An aspartate on a short helix sits at the heart of this site on acyl carrier protein from Pseudomonadota, and the starting antibody Fv reaches it with its third heavy-chain loop. Nearby lies a mostly nonpolar patch of proline, glycine and leucine. All structures here are computed rather than measured, as is every verdict on whether an edit helps, harms or leaves binding alone.

Target: MMTVSNEAIAQAIAARFNIEESRIVPDASLEDLGFDSLSQVDLAQLLRKKLGVQISDAQLSEVATVGDVLALANGKA

Starting design: VH: QVQLQQSGPELEKPGASVKISCKASGYTFTRYYMNWVKQSHGKSLEWIGLIIAKNGDTSYNQKFRGKATLTVDKSSSTAYMDLLSLTSEDSAVYFCARSSKYPRLLDYWGSGTPVTVSS VL: DIELTQSPAIMSASPGEKVTMTCSASSSVKLLHWYQQKSGTSPKRWIYDPSWRFSGVPGRFSGSGSGNSYSLTISSVEAEDDATYYCQQLRDNIITFGSGTKVEIK

Modelled complex:
């Protein structure tokens, strides 16, 4: 089984949403990166399809930063 | 720019109570948690607890239950901590620090509020 | 509760020296972050679990570790690295800080 690095997760987000990789840092606000309710659904799909991470609707509603995404994606939440 | 502006130094007598404020700006207050941290003598850091800005729910370090009470005022984007029944052991610098739910990273810190409890 | 023990408590180094400090947990932790605190200032986010440097953190800083054993290394210390470094863990919604390592640059 492969553990996905924080950097690989950030690279996947950057590529999927066309955001400069340097902006995808743990303390970055998803709101400031331009995420809204629709793009957060796309984010959940990315996590499921690319990384095999199951995220509940309750968990998704509480994501505010890239750090939240990293913690959820690595099963460290 | 995220900023956490804390209220100024406090000098109190044993048995008194004090209320410390932490005014947040530069971000959506209700999307984050506010943590409070005690630092004694510029050394050890102790997590006191947090409050969920969205709904006011709190979680306390068991050591500080009955000592600290956390509240928020969403309309002013301000978090508060009340310290009760002060003793000399409560003399410290108290920080507010922002976090999000899952990593619990304290990404931005206030300047700190010194509290001195004298005889 | 998980105890985080940092070693050494205090160390001295000359500019250019390699410095390594450790953060040992009493049991395995899920996340471990690092903070830098300069005298008279607030702690500042430094390393996101276990090795990701925040913006503005010099490349000479590297974090590593997993489970109950973590370290922070400064490959070639500079005068501005004079500070206390704290680790922080999260497990079961409880935040615990390490005891701190004070790095004095001579």
């Amino acid at each position: 089984m492969m553990t996905v690095s924080n950097e690989a997760i950030a690279q996947a987000i950057a590529a999927r949403f066309n955001i400069e990789e340097s902006r995808i840092v743990p303390d970055a606000s998803l709101e400031d990166l331009g995420f809204d309710s629709l793009s957060q659904v796309d984010l959940a799909q990315l996590l499921r399809k690319k990384l095999g991470v199951q995220i509940s609707d309750a968990q998704l509603s509480e994501v505010a930063t890239v750090g939240d995404v990293l913690a959820l994606a690595n099963g460290k939440a | 720019q995220v900023q956490l502006q804390q209220s100024g130094p406090e000098l109190e007598k044993p048995g008194a109570s004090v209320k410390i404020s932490c005014k947040a700006s530069g971000y959506t207050f209700t999307r984050y948690y506010m943590n409070w941290v005690k630092q004694s003598h510029g050394k050890s850091l102790e997590w006191i607890g947090l409050i969920i800005a969205k709904n006011g729910d709190t979680s306390y370090n068991q050591k500080f239950r009955g000592k600290a009470t956390l509240t928020v005022d969403k309309s002013s984007s301000t978090a508060y901590m009340d310290l009760l029944s002060l003793t000399s052991e409560d003399s410290a610098v108290y920080f507010c620090a922002r976090s999000s739910k899952y990593p619990r990273l304290l990404d931005y810190w206030g300047s700190g509020t010194p509290v001195t409890v004298s005889s | 509760d998980i105890e985080l023990t940092q070693s050494p408590a205090i160390m001295s180094a000359s500019p250019g020296e390699k410095v390594t400090m450790t953060c040992s947990a009493s049991s395995s932790v899920k996340l471990l972050h690092w903070y830098q605190q300069k005298s008279g200032t607030s702690p500042k986010r430094w390393i996101y679990d276990p090795s990701w440097r925040f913006s503005g953190v010099p490349g000479r800083f590297s974090g590593s570790g997993s489970g109950n054993s973590y370290s922070l290394t400064i490959s070639s210390v500079e005068a501005e690295d004079d500070a206390t470094y704290y680790c922080q863990q999260l497990r079961d919604n409880i935040i615990t800080f390490g005891s701190g390592t004070k790095v004095e640059i001579k």

HC and LC mark the binder's heavy and light chains, and residues without a prefix belong to the target. Numbering runs sequentially along each chain, not by an antibody scheme. Each step edits the best design so far, called the reference, and is compared with it.

Step 1. What follows from HC Y33R, LC Y48W and LC F54L together? HC Y33 only grazes E62. Framework residue LC Y48 lies against P26, G67 and L70 and hydrogen-bonds to the G67 backbone, while LC F54 in CDR-L2 covers P26 and D27.

Prediction: The modelled interaction gets stronger, and all three edits enter the reference. LC W48 keeps the tyrosine's packing without its hydrogen bond, LC L54 meets the same partners, and HC R33 makes no lasting contact. LC S55 gains a hydrogen bond to D27, though some contacts elsewhere lapse. The broader ring may suit the nonpolar patch, but no single edit can take the credit.

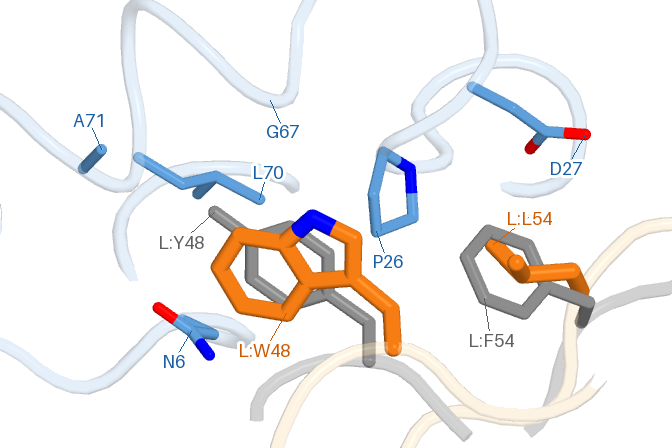
LC Y48W and LC F54L near P26, D27, G67 and L70, with old side chains gray, new ones orange and target residues blue. Only one of the repeated predictions is pictured each time, with dashes for its possible hydrogen bonds; the text counts only contacts that most of the models share.

Step 2. How does the design fare with HC Y32M, HC S100H and LC W52T? HC Y32 in CDR-H1 rests on A64 and T65. HC S100 in CDR-H3 hydrogen-bonds to T65 and the central aspartate, D68. LC W52 in CDR-L2 spans N6, V25, P26 and L70.

Prediction: It is expected to be a far weaker binder, so the reference stays. No reliable bound arrangement emerges, leaving no new contacts to interpret. Losing two aromatic rings and a small hydrogen-bonding residue at once may remove too much support.

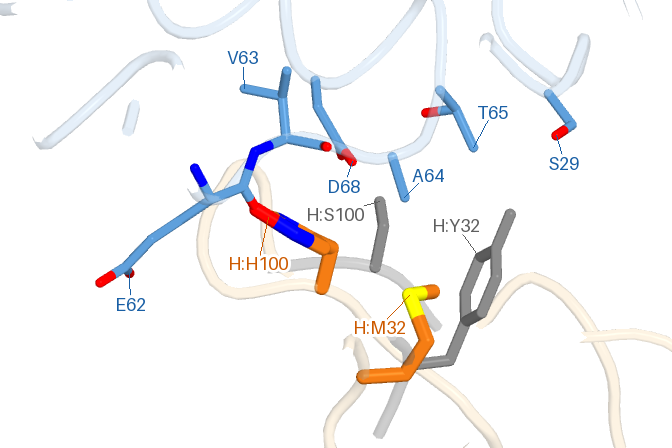
HC S100H and HC Y32M beside A64, T65 and D68.

Step 3. What if CDR-H3 takes HC S100Y, HC K101Y and HC P103H? The serine bonds to T65 and D68, the lysine makes a salt bridge with E62 and a backbone hydrogen bond to D68, and the proline sits against G67 and D68.

Prediction: Predicted binding is greatly reduced, and the edits are dropped. The new rings still touch the target, but those polar bonds vanish, as does the one from HC T28 to E31. Packing alone seems a poor substitute on this acidic surface.

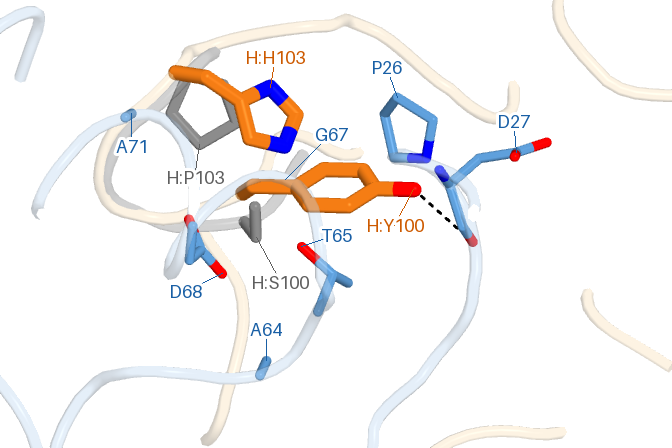
HC P103H and HC S100Y beside T65, G67 and D68.

Step 4. What does LC L90Y do? This CDR-L3 leucine has no stable contact with the target.

Prediction: The edit is predicted to boost binding and is carried forward. The tyrosine just brushes A77. Meanwhile E62 gains contact with HC Y102 and loses its salt bridge to HC K101. These shifts do not clearly explain the gain.

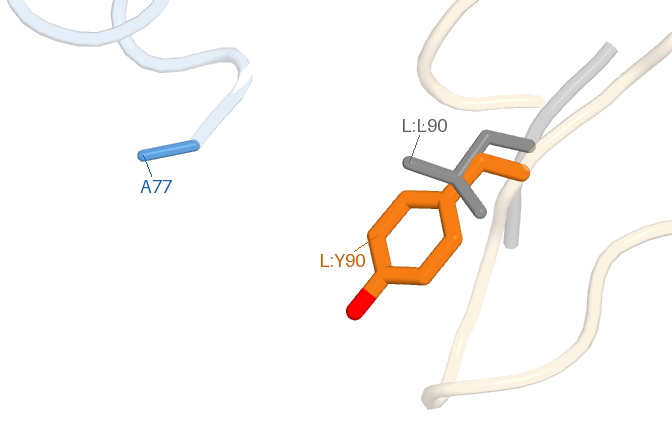
LC L90Y near A77.

Step 5. Where do HC Y32L, HC R104I and LC S55N lead? HC Y32 lies over A64 and T65, HC R104 in CDR-H3 has no regular target partner, and LC S55 in CDR-L2 hydrogen-bonds to D27.

Prediction: This variant is predicted to bind much worse and is set aside. HC L32 hardly reaches A64, and neither HC I104 nor LC N55 engages the target. HC Y102 loses Q59 and E62, although the HC K101 salt bridge returns. Lost aromatic cover and the missing D27 bond could both contribute.

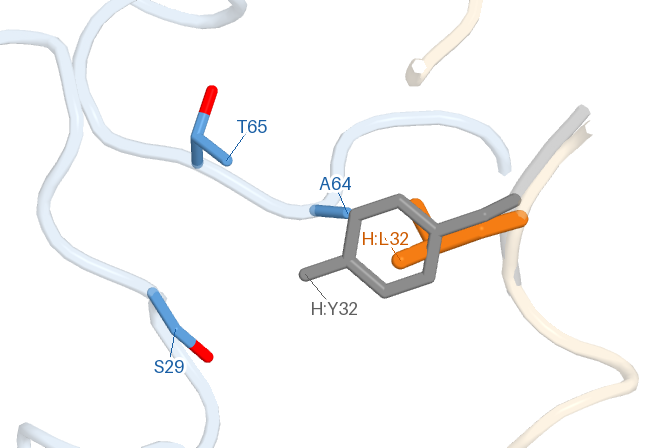
HC Y32L near S29, A64 and T65.

Step 6. What happens with HC P103S alone? The proline leans on G67 and D68.

Prediction: Predicted binding is improved, making this the new reference. The serine stays against G67, and its backbone hydrogen-bonds to D68, while the backbone of HC K101 stops doing so. Proline lacks an amide hydrogen, so the likely benefit is a newly available donor well placed for the aspartate.

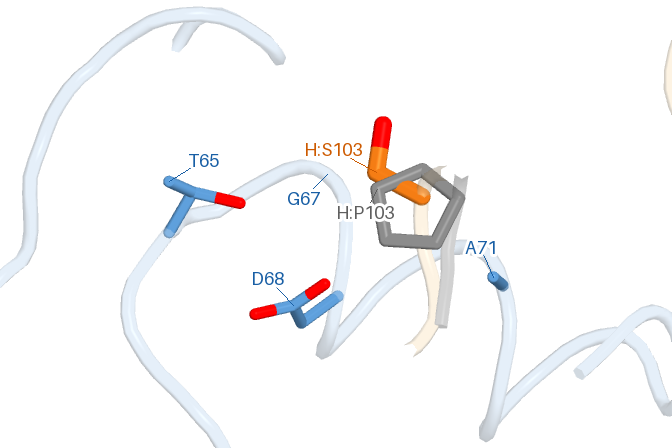
HC P103S with T65, G67, D68 and A71.

Step 7. How does LC W48L compare? The tryptophan covers P26, G67 and L70.

Prediction: The modelled interaction gets weaker, so tryptophan remains. Leucine only skims P26 and G67 and misses L70. Being nonpolar is apparently not enough here without the reach of a ring.

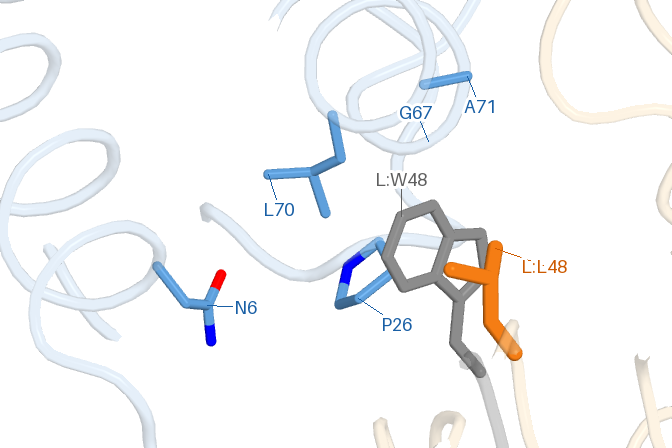
LC W48L facing P26, G67 and L70.

Step 8. And LC W52F? This tryptophan lies across N6, V25, P26 and L70.

Prediction: Predicted binding is essentially unchanged, and the reference keeps LC W52. Phenylalanine meets the same residues, which suggests that a smaller aromatic face can do the job.

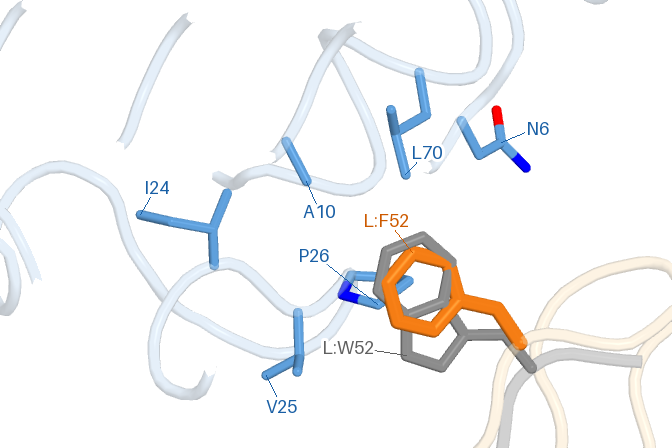
LC W52F facing N6, V25, P26 and L70.

Step 9. What comes of HC R31K, HC S103A and LC W48Y? HC R31 in CDR-H1 touches A64 and hydrogen-bonds to the V63 backbone. HC S103 meets G67 and bonds to D68, and LC W48 covers P26, G67 and L70.

Prediction: The design is predicted to bind about as well, and the edits are not adopted. HC K31 loses the V63 bond, while LC Y48 keeps the packing and adds bonds to the G67 and A71 backbones, so the effects may cancel. HC A103 retains the serine's contacts, hinting that the hydroxyl is dispensable.

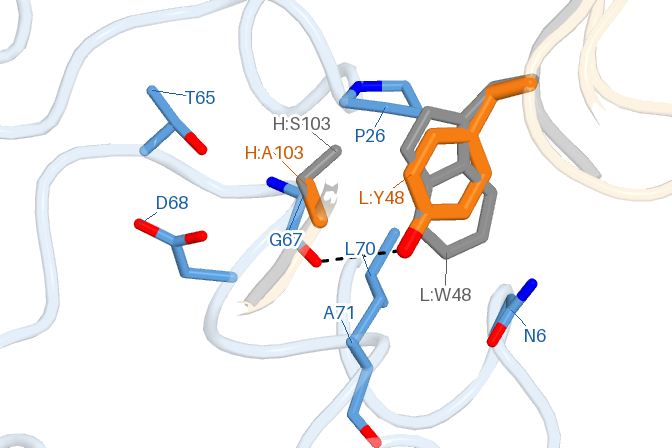
LC W48Y and HC S103A around P26, G67, D68, L70 and A71.

Step 10. What is the effect of HC S100I by itself? The serine hydrogen-bonds to T65 and D68.

Prediction: It is predicted to diminish binding sharply and is discarded. Isoleucine presses against both residues but bonds to neither, and HC S103 loses its hold on G67 and D68. A bulky nonpolar group probably crowds the loop while depriving the aspartate of a polar partner.

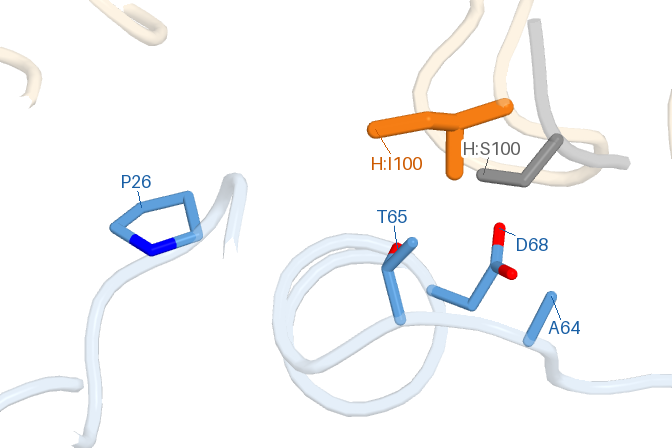
HC S100I next to A64, T65 and D68.

Step 11. What about HC S103Q? The serine contacts G67 and bonds to D68 through its backbone.

Prediction: The modelled interaction holds about level, and serine stays. Glutamine preserves both contacts and adds a hydrogen bond to T65, with no evident gain. This fits the idea that the backbone matters more here than the side chain.

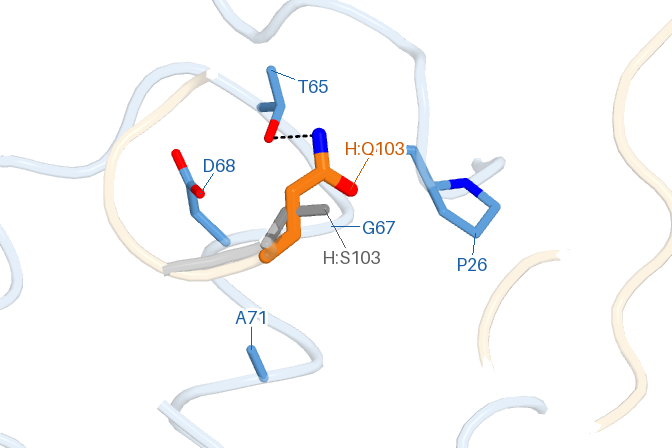
HC S103Q next to T65, G67 and D68.

Step 12. How does LC Y90Q turn out? In the current reference, the tyrosine has no persistent target contact.

Prediction: An about equally strong binder is expected, so the reference is retained. Glutamine also stays clear of the target, and new hydrogen bonds elsewhere, from HC R31 to Q40 and HC R104 to the K76 backbone, bring no net benefit. The gain in step 4 seems not to require a ring.

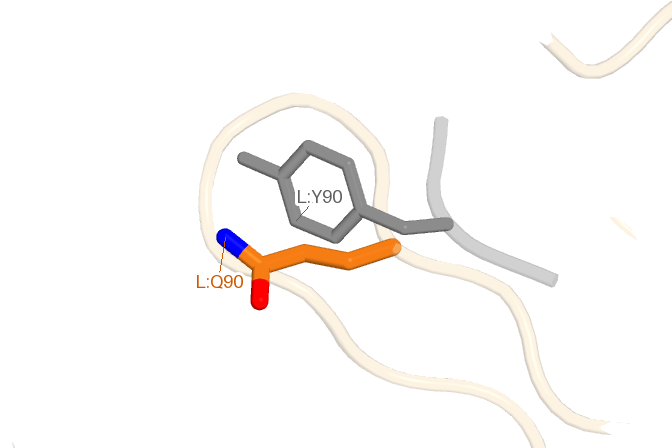
LC Y90Q, with no target residue close enough to be drawn.

Step 13. What results from HC S99T, LC W48Y and LC L54F? HC S99 in CDR-H3 does not steadily touch the target. LC W48 rests on P26, G67 and L70, and LC L54 on P26 and D27.

Prediction: The combination is predicted to bind worse and is not kept. Both LC positions hold their partners, LC Y48 adds bonds to the G67 and A71 backbones, and HC T99 remains out of contact, so the contacts do not explain the loss. Since LC W48Y is tolerated in step 9, the other edits are plausible causes, though neither is isolated.

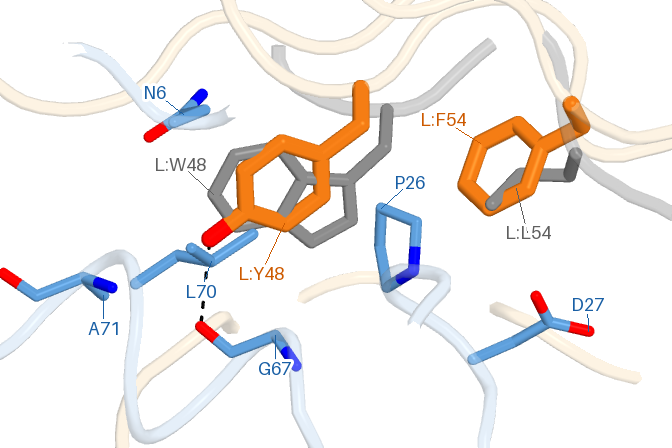
LC W48Y and LC L54F around P26, D27, G67, L70 and A71.

Step 14. What does the charge reversal LC K30E bring? This CDR-L1 lysine lies alongside K76.

Prediction: Predicted binding stays much the same, and the lysine is kept. Opposite charges might attract, but the glutamate only brushes K76 and forms no salt bridge, perhaps because both side chains remain surrounded by water.

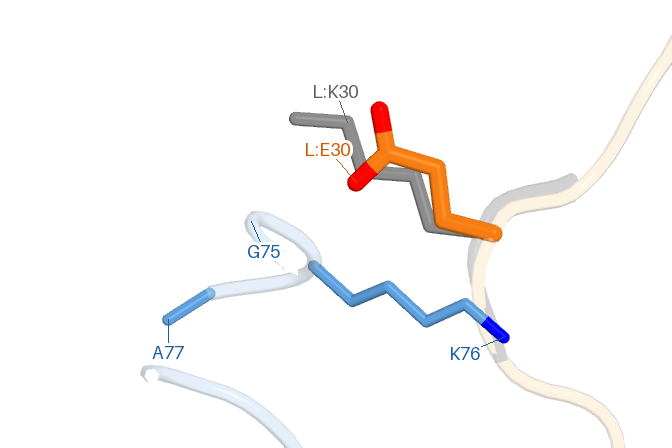
LC K30E near G75, K76 and A77.

Step 15. What if CDR-L2 takes LC D49I, LC L54I and LC S55Q? The aspartate forms a salt bridge with K76, the leucine sits on P26 and D27, and the serine now lightly touches V25 and D27.

Prediction: The modelled interaction gets far weaker, and the reference stands. The salt bridge disappears, LC I54 only grazes D27, and LC Q55 makes glancing contacts. LC W48 and LC W52 both lose L70, the latter shifting toward E7 and A10. The lost charge pair and disturbed packing may share the blame.

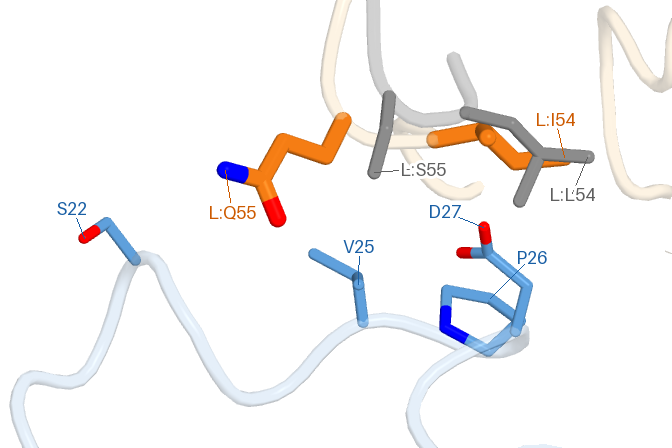
LC L54I and LC S55Q beside S22, V25, P26 and D27.

Step 16. How do HC S100N, LC W48L and LC W52F act together? The serine bonds to T65 and D68. Both tryptophans touch P26 and L70, with LC W48 also on G67 and LC W52 on N6 and V25.

Prediction: A much weaker binder is expected, and the edits are left behind. HC N100 touches D68 but hydrogen-bonds only to T65, LC L48 retains just P26, and LC F52 loses V25. Leucine is already unfavorable alone in step 7, and the missing D68 bond plausibly deepens the loss.

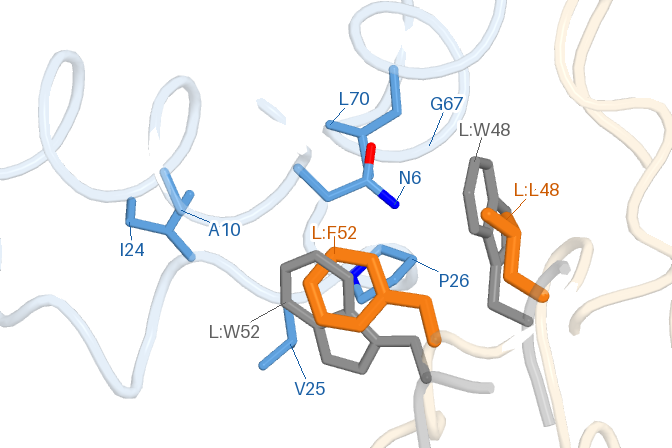
LC W52F and LC W48L around N6, V25, P26, G67 and L70.

The best design overall is the reference from step 6, carrying HC Y33R, HC P103S, LC Y48W, LC F54L and LC L90Y. It is predicted to bind far better than the starting design, and its interface is modelled with confidence.

Final design: VH: QVQLQQSGPELEKPGASVKISCKASGYTFTRYRMNWVKQSHGKSLEWIGLIIAKNGDTSYNQKFRGKATLTVDKSSSTAYMDLLSLTSEDSAVYFCARSSKYSRLLDYWGSGTPVTVSS VL: DIELTQSPAIMSASPGEKVTMTCSASSSVKLLHWYQQKSGTSPKRWIWDPSWRLSGVPGRFSGSGSGNSYSLTISSVEAEDDATYYCQQYRDNIITFGSGTKVEIK

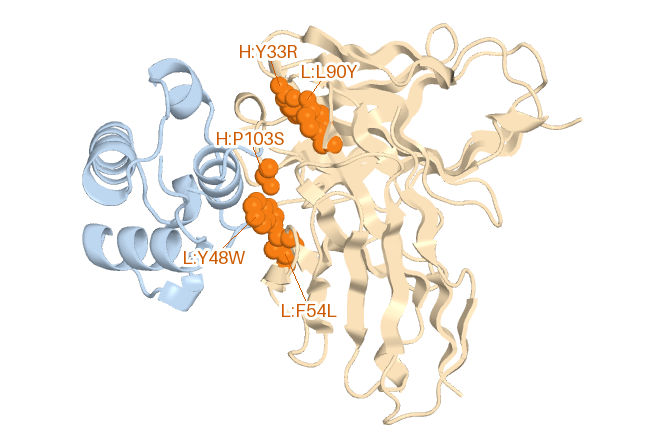
The whole final complex, with the target pale blue, the binder pale orange and side chains that differ from the start as orange spheres.

Around D68, the predictions favor well-placed hydrogen-bond donors: a small hydroxyl side chain at HC 100 and a free backbone amide at HC 103, where serine, glutamine and probably alanine serve. Over P26, G67 and L70 they favor aromatic faces, with tryptophan or possibly tyrosine at LC 48 and tryptophan or phenylalanine at LC 52. At LC 90, tyrosine or glutamine is preferred to leucine for reasons the contacts leave unclear.

The favored design also places HC Y32 on A64 and T65, LC L54 on P26 and D27, and LC D49 opposite K76, though these are only edited in groups. The broad packing of HC Y102 and the salt bridge from LC R45 to D27 help form the modelled interface but go untested. The predictions argue against bulk at HC 100, proline at HC 103 and leucine at LC 48, and against assuming that an extra hydrogen bond or a nearby opposite charge must help.